Student: How does a binder grip a surface where greasy side chains lie among charged ones, beside a strand whose backbone needs hydrogen-bond partners? That is the problem posed by the R3H domain of the Caenorhabditis elegans transcriptional repressor NF-X1 homolog.

The target is: IDFVKSVEKILIDLVIQILSGEAYHDTFRAHLPAMSIEKRRFVHEYANFFNIASESVDSPPKRSIVLTAVR

The starting nanobody is: DVQLVESGGGLVQPGGSLRLSCAASGFTISDYTMGWFRQAPGKEREFIGAITPPFGPIYYAVSEKGRFTISRDNSKNTLYLQMNSLRPEDTAVYYCAAARNLYTIIERVNNYNYWGQGTLVTVSS

This is the structural model for those sequences.
């Protein structure tokens, strides 16, 4: 599976969740698997394009990203 | 035959921890959206979180605030829910569920095709 397509799917899924009128929560978070600094940089840039907040968490080699979508 | 079987429920004191398991058969869990829900007496079934294919991102209801952790073991075809710092309001029947649709509202109960029987968690002194 293409990494770019996987990230896009995650971002689209987050948008779908926050746009639902049936959601009980205004905020959704996605916890991504550990990945390299280059991949994390890409995720941060792509998330920004979607207006989705992103934060790197943990230490290498387990360092990953938490994405936060707000309604 | 598709089957989901939850286990690990029981009586626990406030502040305690439990780990719930959901053993799946008849399908590969890494190909499905796998979710955890709970239902307290007199309340609606509440979404806890889900893990989605194929990359495996884990989504949580914000209200959980890091007390619950979802994981899966693909080699055992088993989904887990680690619950820490348990409170009396966590008392509920806990369900695992599987959805075929990859682009769906993961909080919506009706989007899940398969359900386990549930396992009771009671948090009481």
């Amino acid at each position: 599976i293409d990494f770019v397509k996987s990230v896009e799917k995650i971002l689209i899924d987050l948008v779908i969740q926050i746009l639902s009128g049936e959601a009980y929560h205004d905020t959704f978070r996605a916890h991504l698997p550990a990945m390299s600094i280059e991949k994390r940089r890409f995720v941060h840039e792509y998330a920004n394009f979607f207006n989705i907040a992103s934060e790197s968490v943990d230490s290498p080699p387990k360092r990953s990203i938490v994405l936060t979508a707000v309604r | 035959d598709v089957q989901l079987v939850e286990s690990g429920g029981g009586l626990v004191q406030p502040g305690g921890s439990l780990r719930l398991s959901c053993a799946a058969s008849g399908f590969t869990i890494s190909d499905y959206t796998m979710g955890w829900f709970r239902q307290a007496p007199g309340k609606e079934r509440e979404f806890i979180g889900a893990i989605t294919p194929p990359f495996g991102p884990i989504y949580y209801a914000v209200s959980e605030k890091g007390r619950f952790t979802i994981s899966r073991d693909n080699s055992k075809n088993t989904l887990y829910l680690q619950m820490n710092s348990l409170r009396p309001e966590d008392t509920a029947v806990y369900y695992c569920a599987a959805a075929r649709n990859l682009y769906t509202i993961i909080e919506r109960v009706n989007n899940y095709n398969y359900w386990g029987q549930g396992t009771l968690v009671t948090v009481s002194s």

Tutor: Every structure and binding outcome here is computed, not measured. Numbering is sequential along each chain, with no antibody scheme. Initially, binder Ile58 and Tyr60 pair backbones with target His31 and Arg29, while CDR3 reaches the target's helix and neighbouring loop.

Student: How would a binder carrying p.Ile106Gln fare against our first template, the starting design?

Tutor: It is predicted to be on par, so the template stays. In CDR3, Ile106 rests against target Gln17 and Phe28, its backbone hydrogen-bonding to Gln17. The polar glutamine cannot be placed reliably, so contacts offer no explanation.

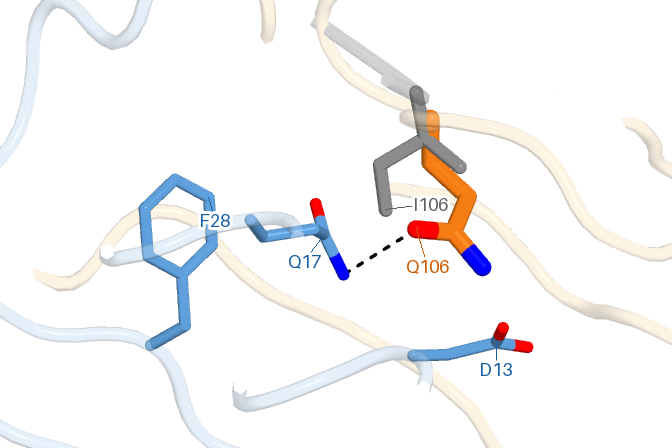
The p.Ile106Gln site near target Gln17 and Phe28, with the old side chain gray, the new orange and target residues blue. The close-ups each come from a single predicted structure, whose polar contacts are dashed; the text follows the consensus of the predictions, so the two can differ.

Student: I can only afford substitutions that improve binding. Does p.Glu107Pro qualify?

Tutor: It does: predicted binding rises slightly, making this the template. In CDR3, glutamate touches target Ala23 and Phe28 and hydrogen-bonds to the Tyr24 backbone. Proline lies against target His25 and Phe28, so a compact, uncharged residue may suit this aromatic patch.

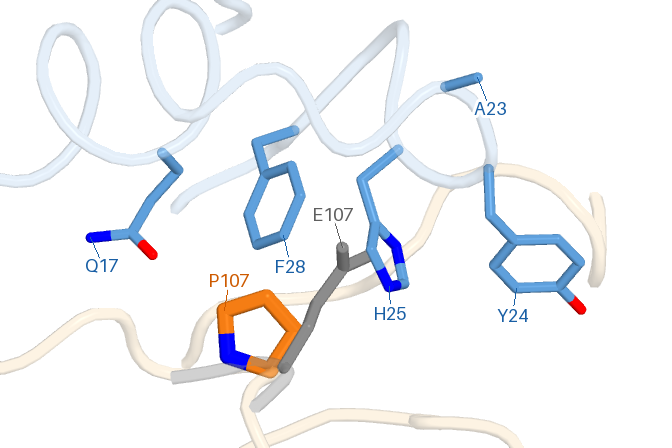
The p.Glu107Pro site beside target Tyr24, His25 and Phe28.

Student: Is the target held less tightly after p.Pro57Val/p.Tyr103Asp?

Tutor: No, more tightly in the model, and both join the template. CDR2's Val57 keeps proline's contact with target Ile10. In CDR3, Tyr103 leans on target Lys9, whereas Asp103 only grazes it. Valine's hydrophobic branch or aspartate's complementary charge might help, but this round cannot separate them.

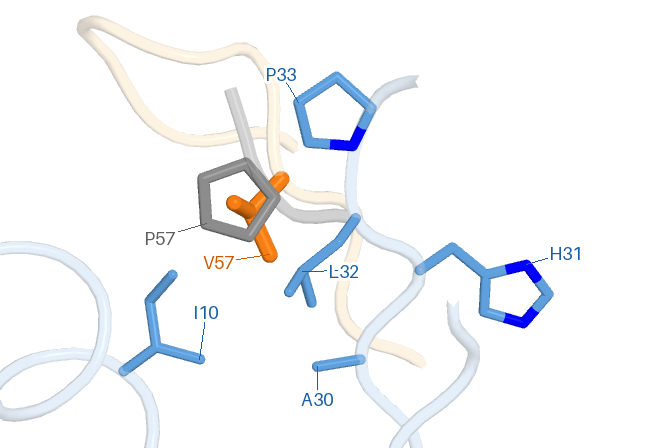
The p.Pro57Val site beside target Ile10 and Leu32.

Student: Up, down or flat: binding after p.Val57Thr/p.Ile106Ser?

Tutor: Down, by prediction, so neither stays. Thr57 still meets target Ile10, but Ser106 scarcely reaches target Gln17, where isoleucine rests, and binder Pro107 loses target Phe28. Both substitutions replace hydrocarbon with hydroxyl, which plausibly weakens packing.

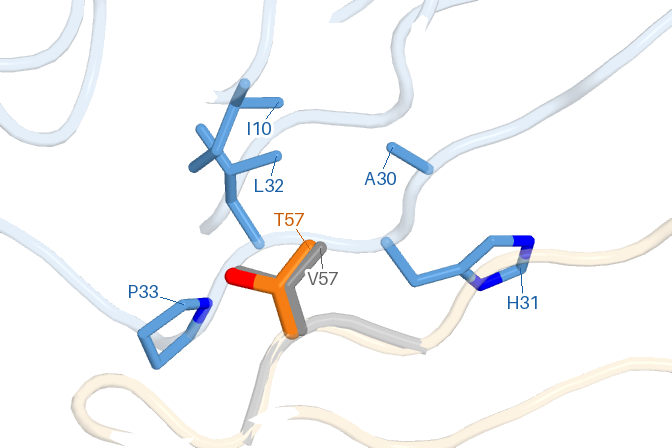
The p.Val57Thr site beside target Ile10 and Leu32.

Student: Is p.Phe55Leu/p.Val109Pro affinity-enhancing, affinity-reducing or neutral?

Tutor: Enhancing, as modelled, and both enter the template. CDR2's Phe55 sits against target Ser6; the smaller leucine just brushes Ser6 and Pro33. Neither residue at CDR3 position 109 holds a lasting contact, but binder Ile105 shifts from target Ser20 to Gln17 and Phe28. Proline might reshape the loop, though its contribution is not isolated.

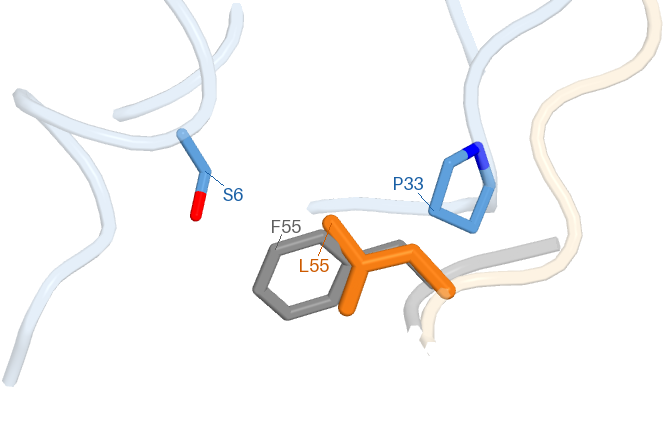
The p.Phe55Leu site beside target Ser6 and Pro33.

Student: True or false: p.Leu102Asn/p.Thr104Ser weakens binding.

Tutor: False; computed binding hardly shifts, and the template stands. In CDR3, position 102 has no stable partner either way, and serine skims target Lys9 and Asp13 as threonine does. There seems little packing to lose.

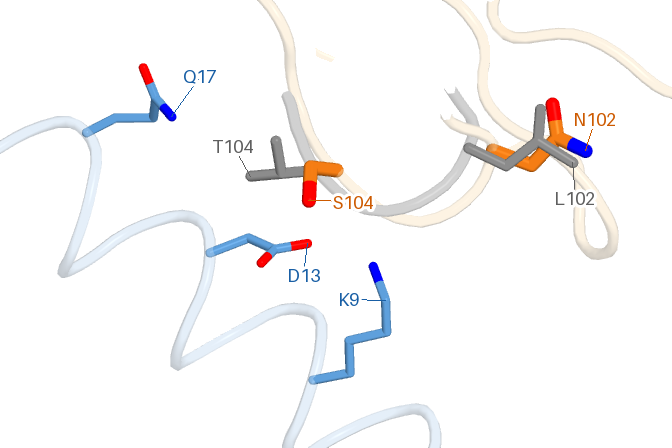
The p.Leu102Asn/p.Thr104Ser sites with target Lys9, Asp13 and Gln17.

Student: How would p.Tyr59Leu/p.Ile105His compare with the template?

Tutor: It is expected to be level, and is not kept. CDR2's Tyr59 covers target Ile10, Leu14 and Ala30; leucine meets Phe28 instead. CDR3's Ile105 contacts target Leu14, Gln17 and Phe28, while His105 makes a backbone hydrogen bond to target Asp13. New contacts may offset lost ones.

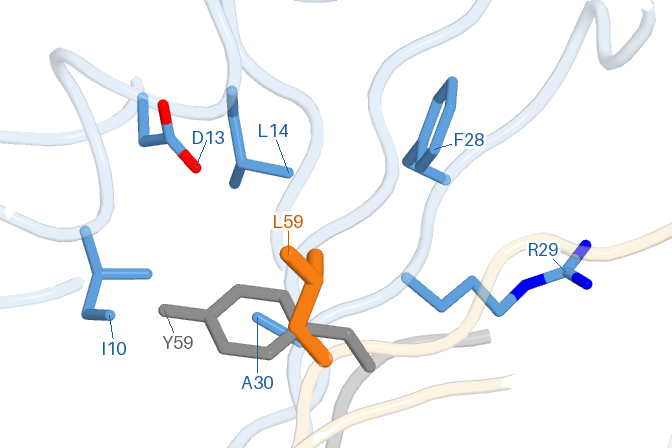
The p.Tyr59Leu site among target Ile10, Leu14, Phe28 and Ala30.

Student: Does p.Tyr59Met/p.Pro107Ser earn a place in my budget?

Tutor: No, predicted binding falls, so the template remains. Met59 retains target Leu14 and Ala30 but misses Ile10. Ser107 keeps target Phe28 without proline's Gln17 contact, and binder Ile105 loses both. Thinner hydrophobic coverage could be responsible, through either substitution.

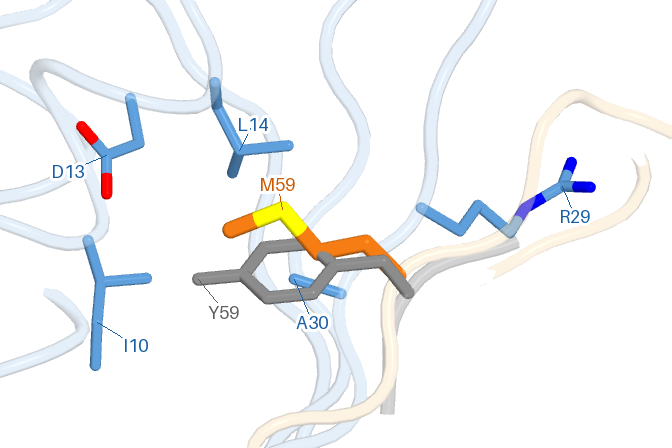
The p.Tyr59Met site among target Ile10, Leu14 and Ala30.

Student: Does p.Pro107Arg/p.Arg108Asn loosen the grip?

Tutor: Yes, in the prediction, so both are dropped. Arg107 keeps target Phe28, hydrogen-bonds to Ser20 and the Gln17 backbone, and pairs with Asp26, but approaches the target's positive Arg71. Next door, Asn108 forfeits arginine's salt bridge to target Glu22. Repulsion and that loss may outweigh the new bonds.

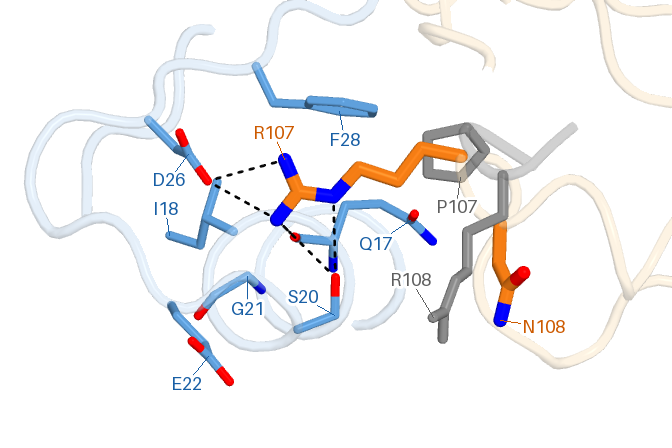
The p.Pro107Arg/p.Arg108Asn sites with target Ser20, Glu22, Asp26 and Phe28.

Student: Which way does binding move with p.Thr104Asp/p.Pro107Ser?

Tutor: Modelled binding is flat, leaving the template unchanged. Position 104 swaps glancing contacts with target Lys9 and Asp13 for one with Gln17. Ser107 again gives up target Gln17 but holds Phe28, suggesting proline is dispensable.

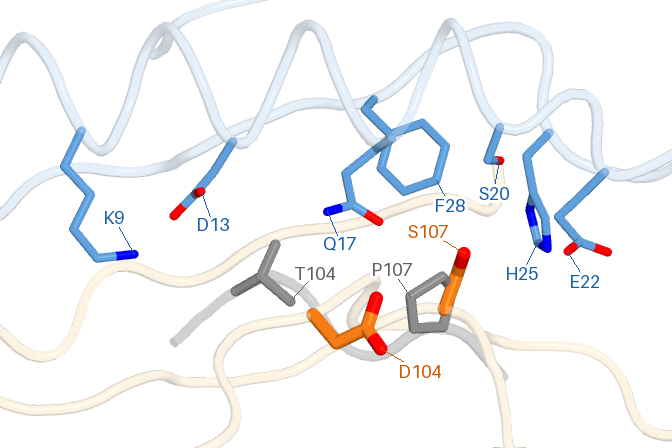
The p.Thr104Asp/p.Pro107Ser sites with target Lys9, Asp13, Gln17 and Phe28.

Student: How would you categorise p.Ile29Val/p.Thr104Ser?

Tutor: Affinity-neutral by computation, and neither carries forward. Binder position 29, in CDR1, has no persistent target contact before or after, and Ser104 keeps threonine's faint touch on target Lys9 and Asp13. Both lost methyl groups appear peripheral.

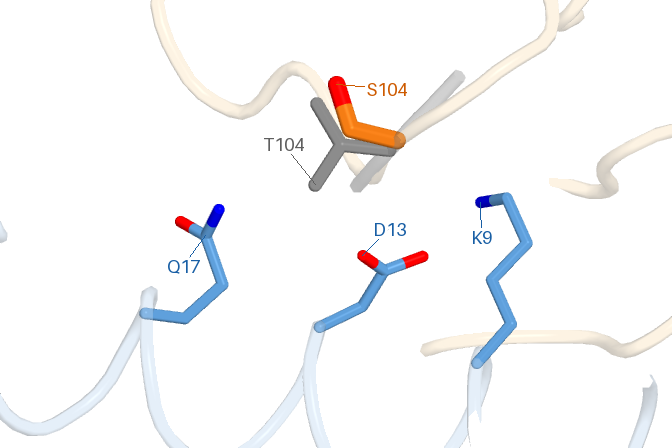
The p.Thr104Ser site near target Lys9 and Asp13.

Student: True or false: p.Tyr59Leu/p.Ile105Ser makes a weaker binder.

Tutor: True, as predicted, so the template holds. Of tyrosine's target partners, Leu59 keeps only Ala30, while Ser105 trades isoleucine's packing for a hydrogen bond to target Gln17. The earlier Leu59 variant differs only in having His105 and holds level, so bulk at 105 may matter, at least alongside leucine.

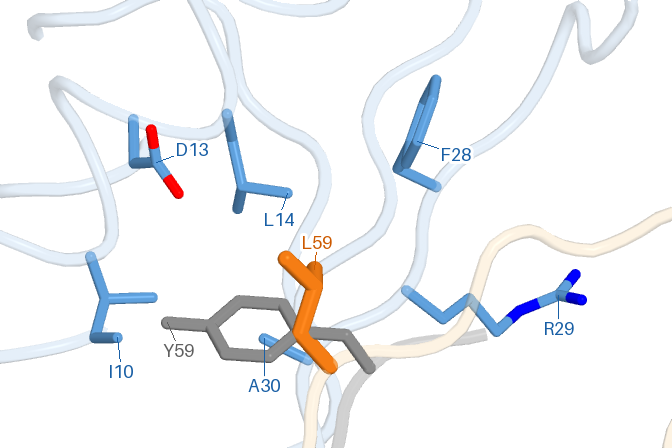
The p.Tyr59Leu site near target Ile10, Leu14 and Ala30.

Student: Were the binder to carry p.Asp103Phe/p.Pro107Ser, how would it fare?

Tutor: About equally in the model, so neither is adopted. Phe103 loses aspartate's marginal contacts with target Lys9 and Asp13. Ser107 sits against target Ala23 and Phe28 rather than Gln17 and Phe28. Negative charge at 103 therefore looks optional.

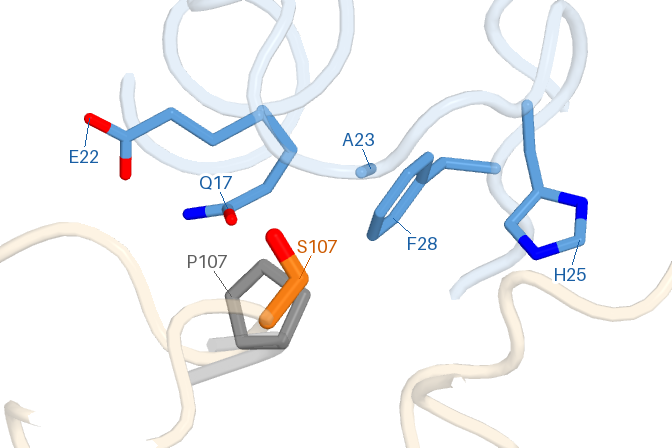
The p.Pro107Ser site beside target Gln17, Ala23 and Phe28.

Student: Is p.Leu55Met/p.Pro107Ala an improvement worth paying for?

Tutor: Yes, a slight predicted one, and it becomes the template. Met55 settles against target Pro33, which leucine only brushes. Ala107 keeps target Phe28 and releases Gln17, which binder Ile106 regains. Methionine's flexible reach or alanine's small size could explain the gain.

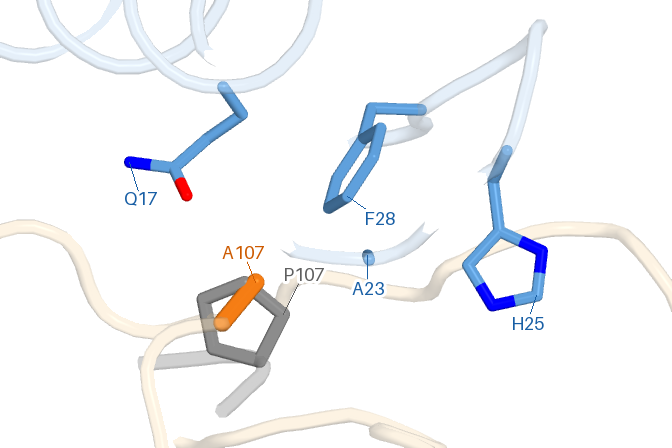
The p.Pro107Ala site beside target Gln17 and Phe28.

Student: Is the target bound less tightly after p.Ala107Ser/p.Asn113Asp?

Tutor: No, about equally by prediction, so the template stays. Ser107 retains alanine's contact with target Phe28 and adds hydrogen bonding to Gln17, but binder Arg108 loses its salt bridge to target Glu22, perhaps cancelling the benefit. CDR3 position 113 has no steady partner in either form.

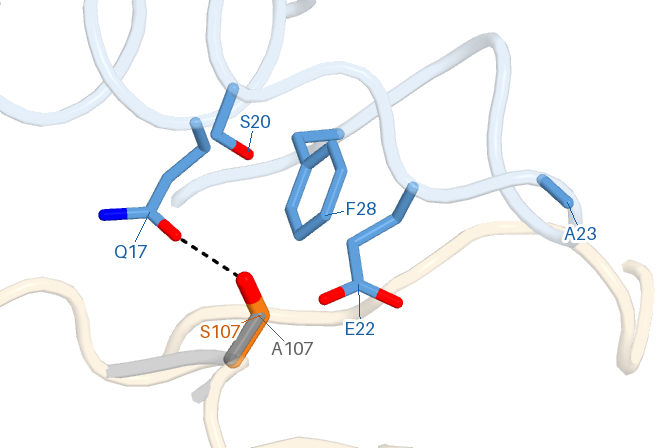
The p.Ala107Ser site with target Gln17, Glu22 and Phe28.

Student: Which design is best overall?

Tutor: The one carrying p.Phe55Met/p.Pro57Val/p.Tyr103Asp/p.Glu107Ala/p.Val109Pro. It is predicted to bind far better than the start, with moderate confidence in its interface.

Its sequence is: DVQLVESGGGLVQPGGSLRLSCAASGFTISDYTMGWFRQAPGKEREFIGAITPPMGVIYYAVSEKGRFTISRDNSKNTLYLQMNSLRPEDTAVYYCAAARNLDTIIARPNNYNYWGQGTLVTVSS

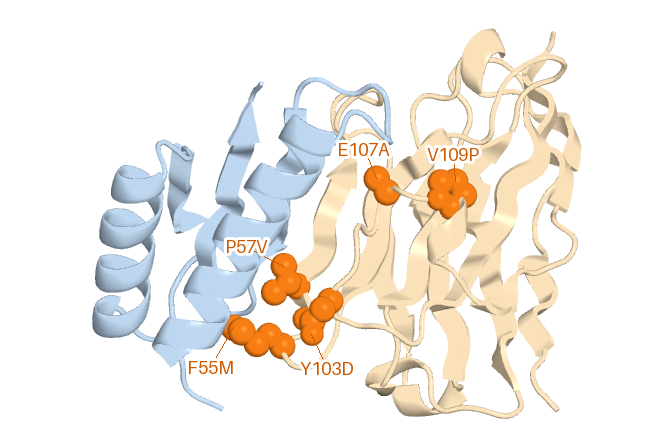
The final complex, with the target pale blue, the binder pale orange and side chains that differ from the start as orange spheres.

Student: So what does this target want from a binder?

Tutor: The predictions favor backbone pairing flanked by hydrophobic side chains. Binder Ile58, Tyr60 and Val62 pair with target His31, Arg29 and Thr27. Nearby, the binder's flexible Met55 meets target Pro33, its branched Val57 meets Ile10 and Leu32, and its aromatic Tyr59 covers Leu14 and Ala30.

In CDR3, they favor bulk at 105 and 106 along the target helix, a compact residue at 107 against target Phe28, and positive Arg108 opposite target Glu22. Binder Asp103 forms a salt bridge with target Lys9 in the final model, though it seems replaceable.

They disfavor shrinking binder 105 or 106 to serine, threonine at 57, methionine at 59, and moving the arginine from 108 to 107. Each warning comes from paired substitutions, so individual blame remains uncertain.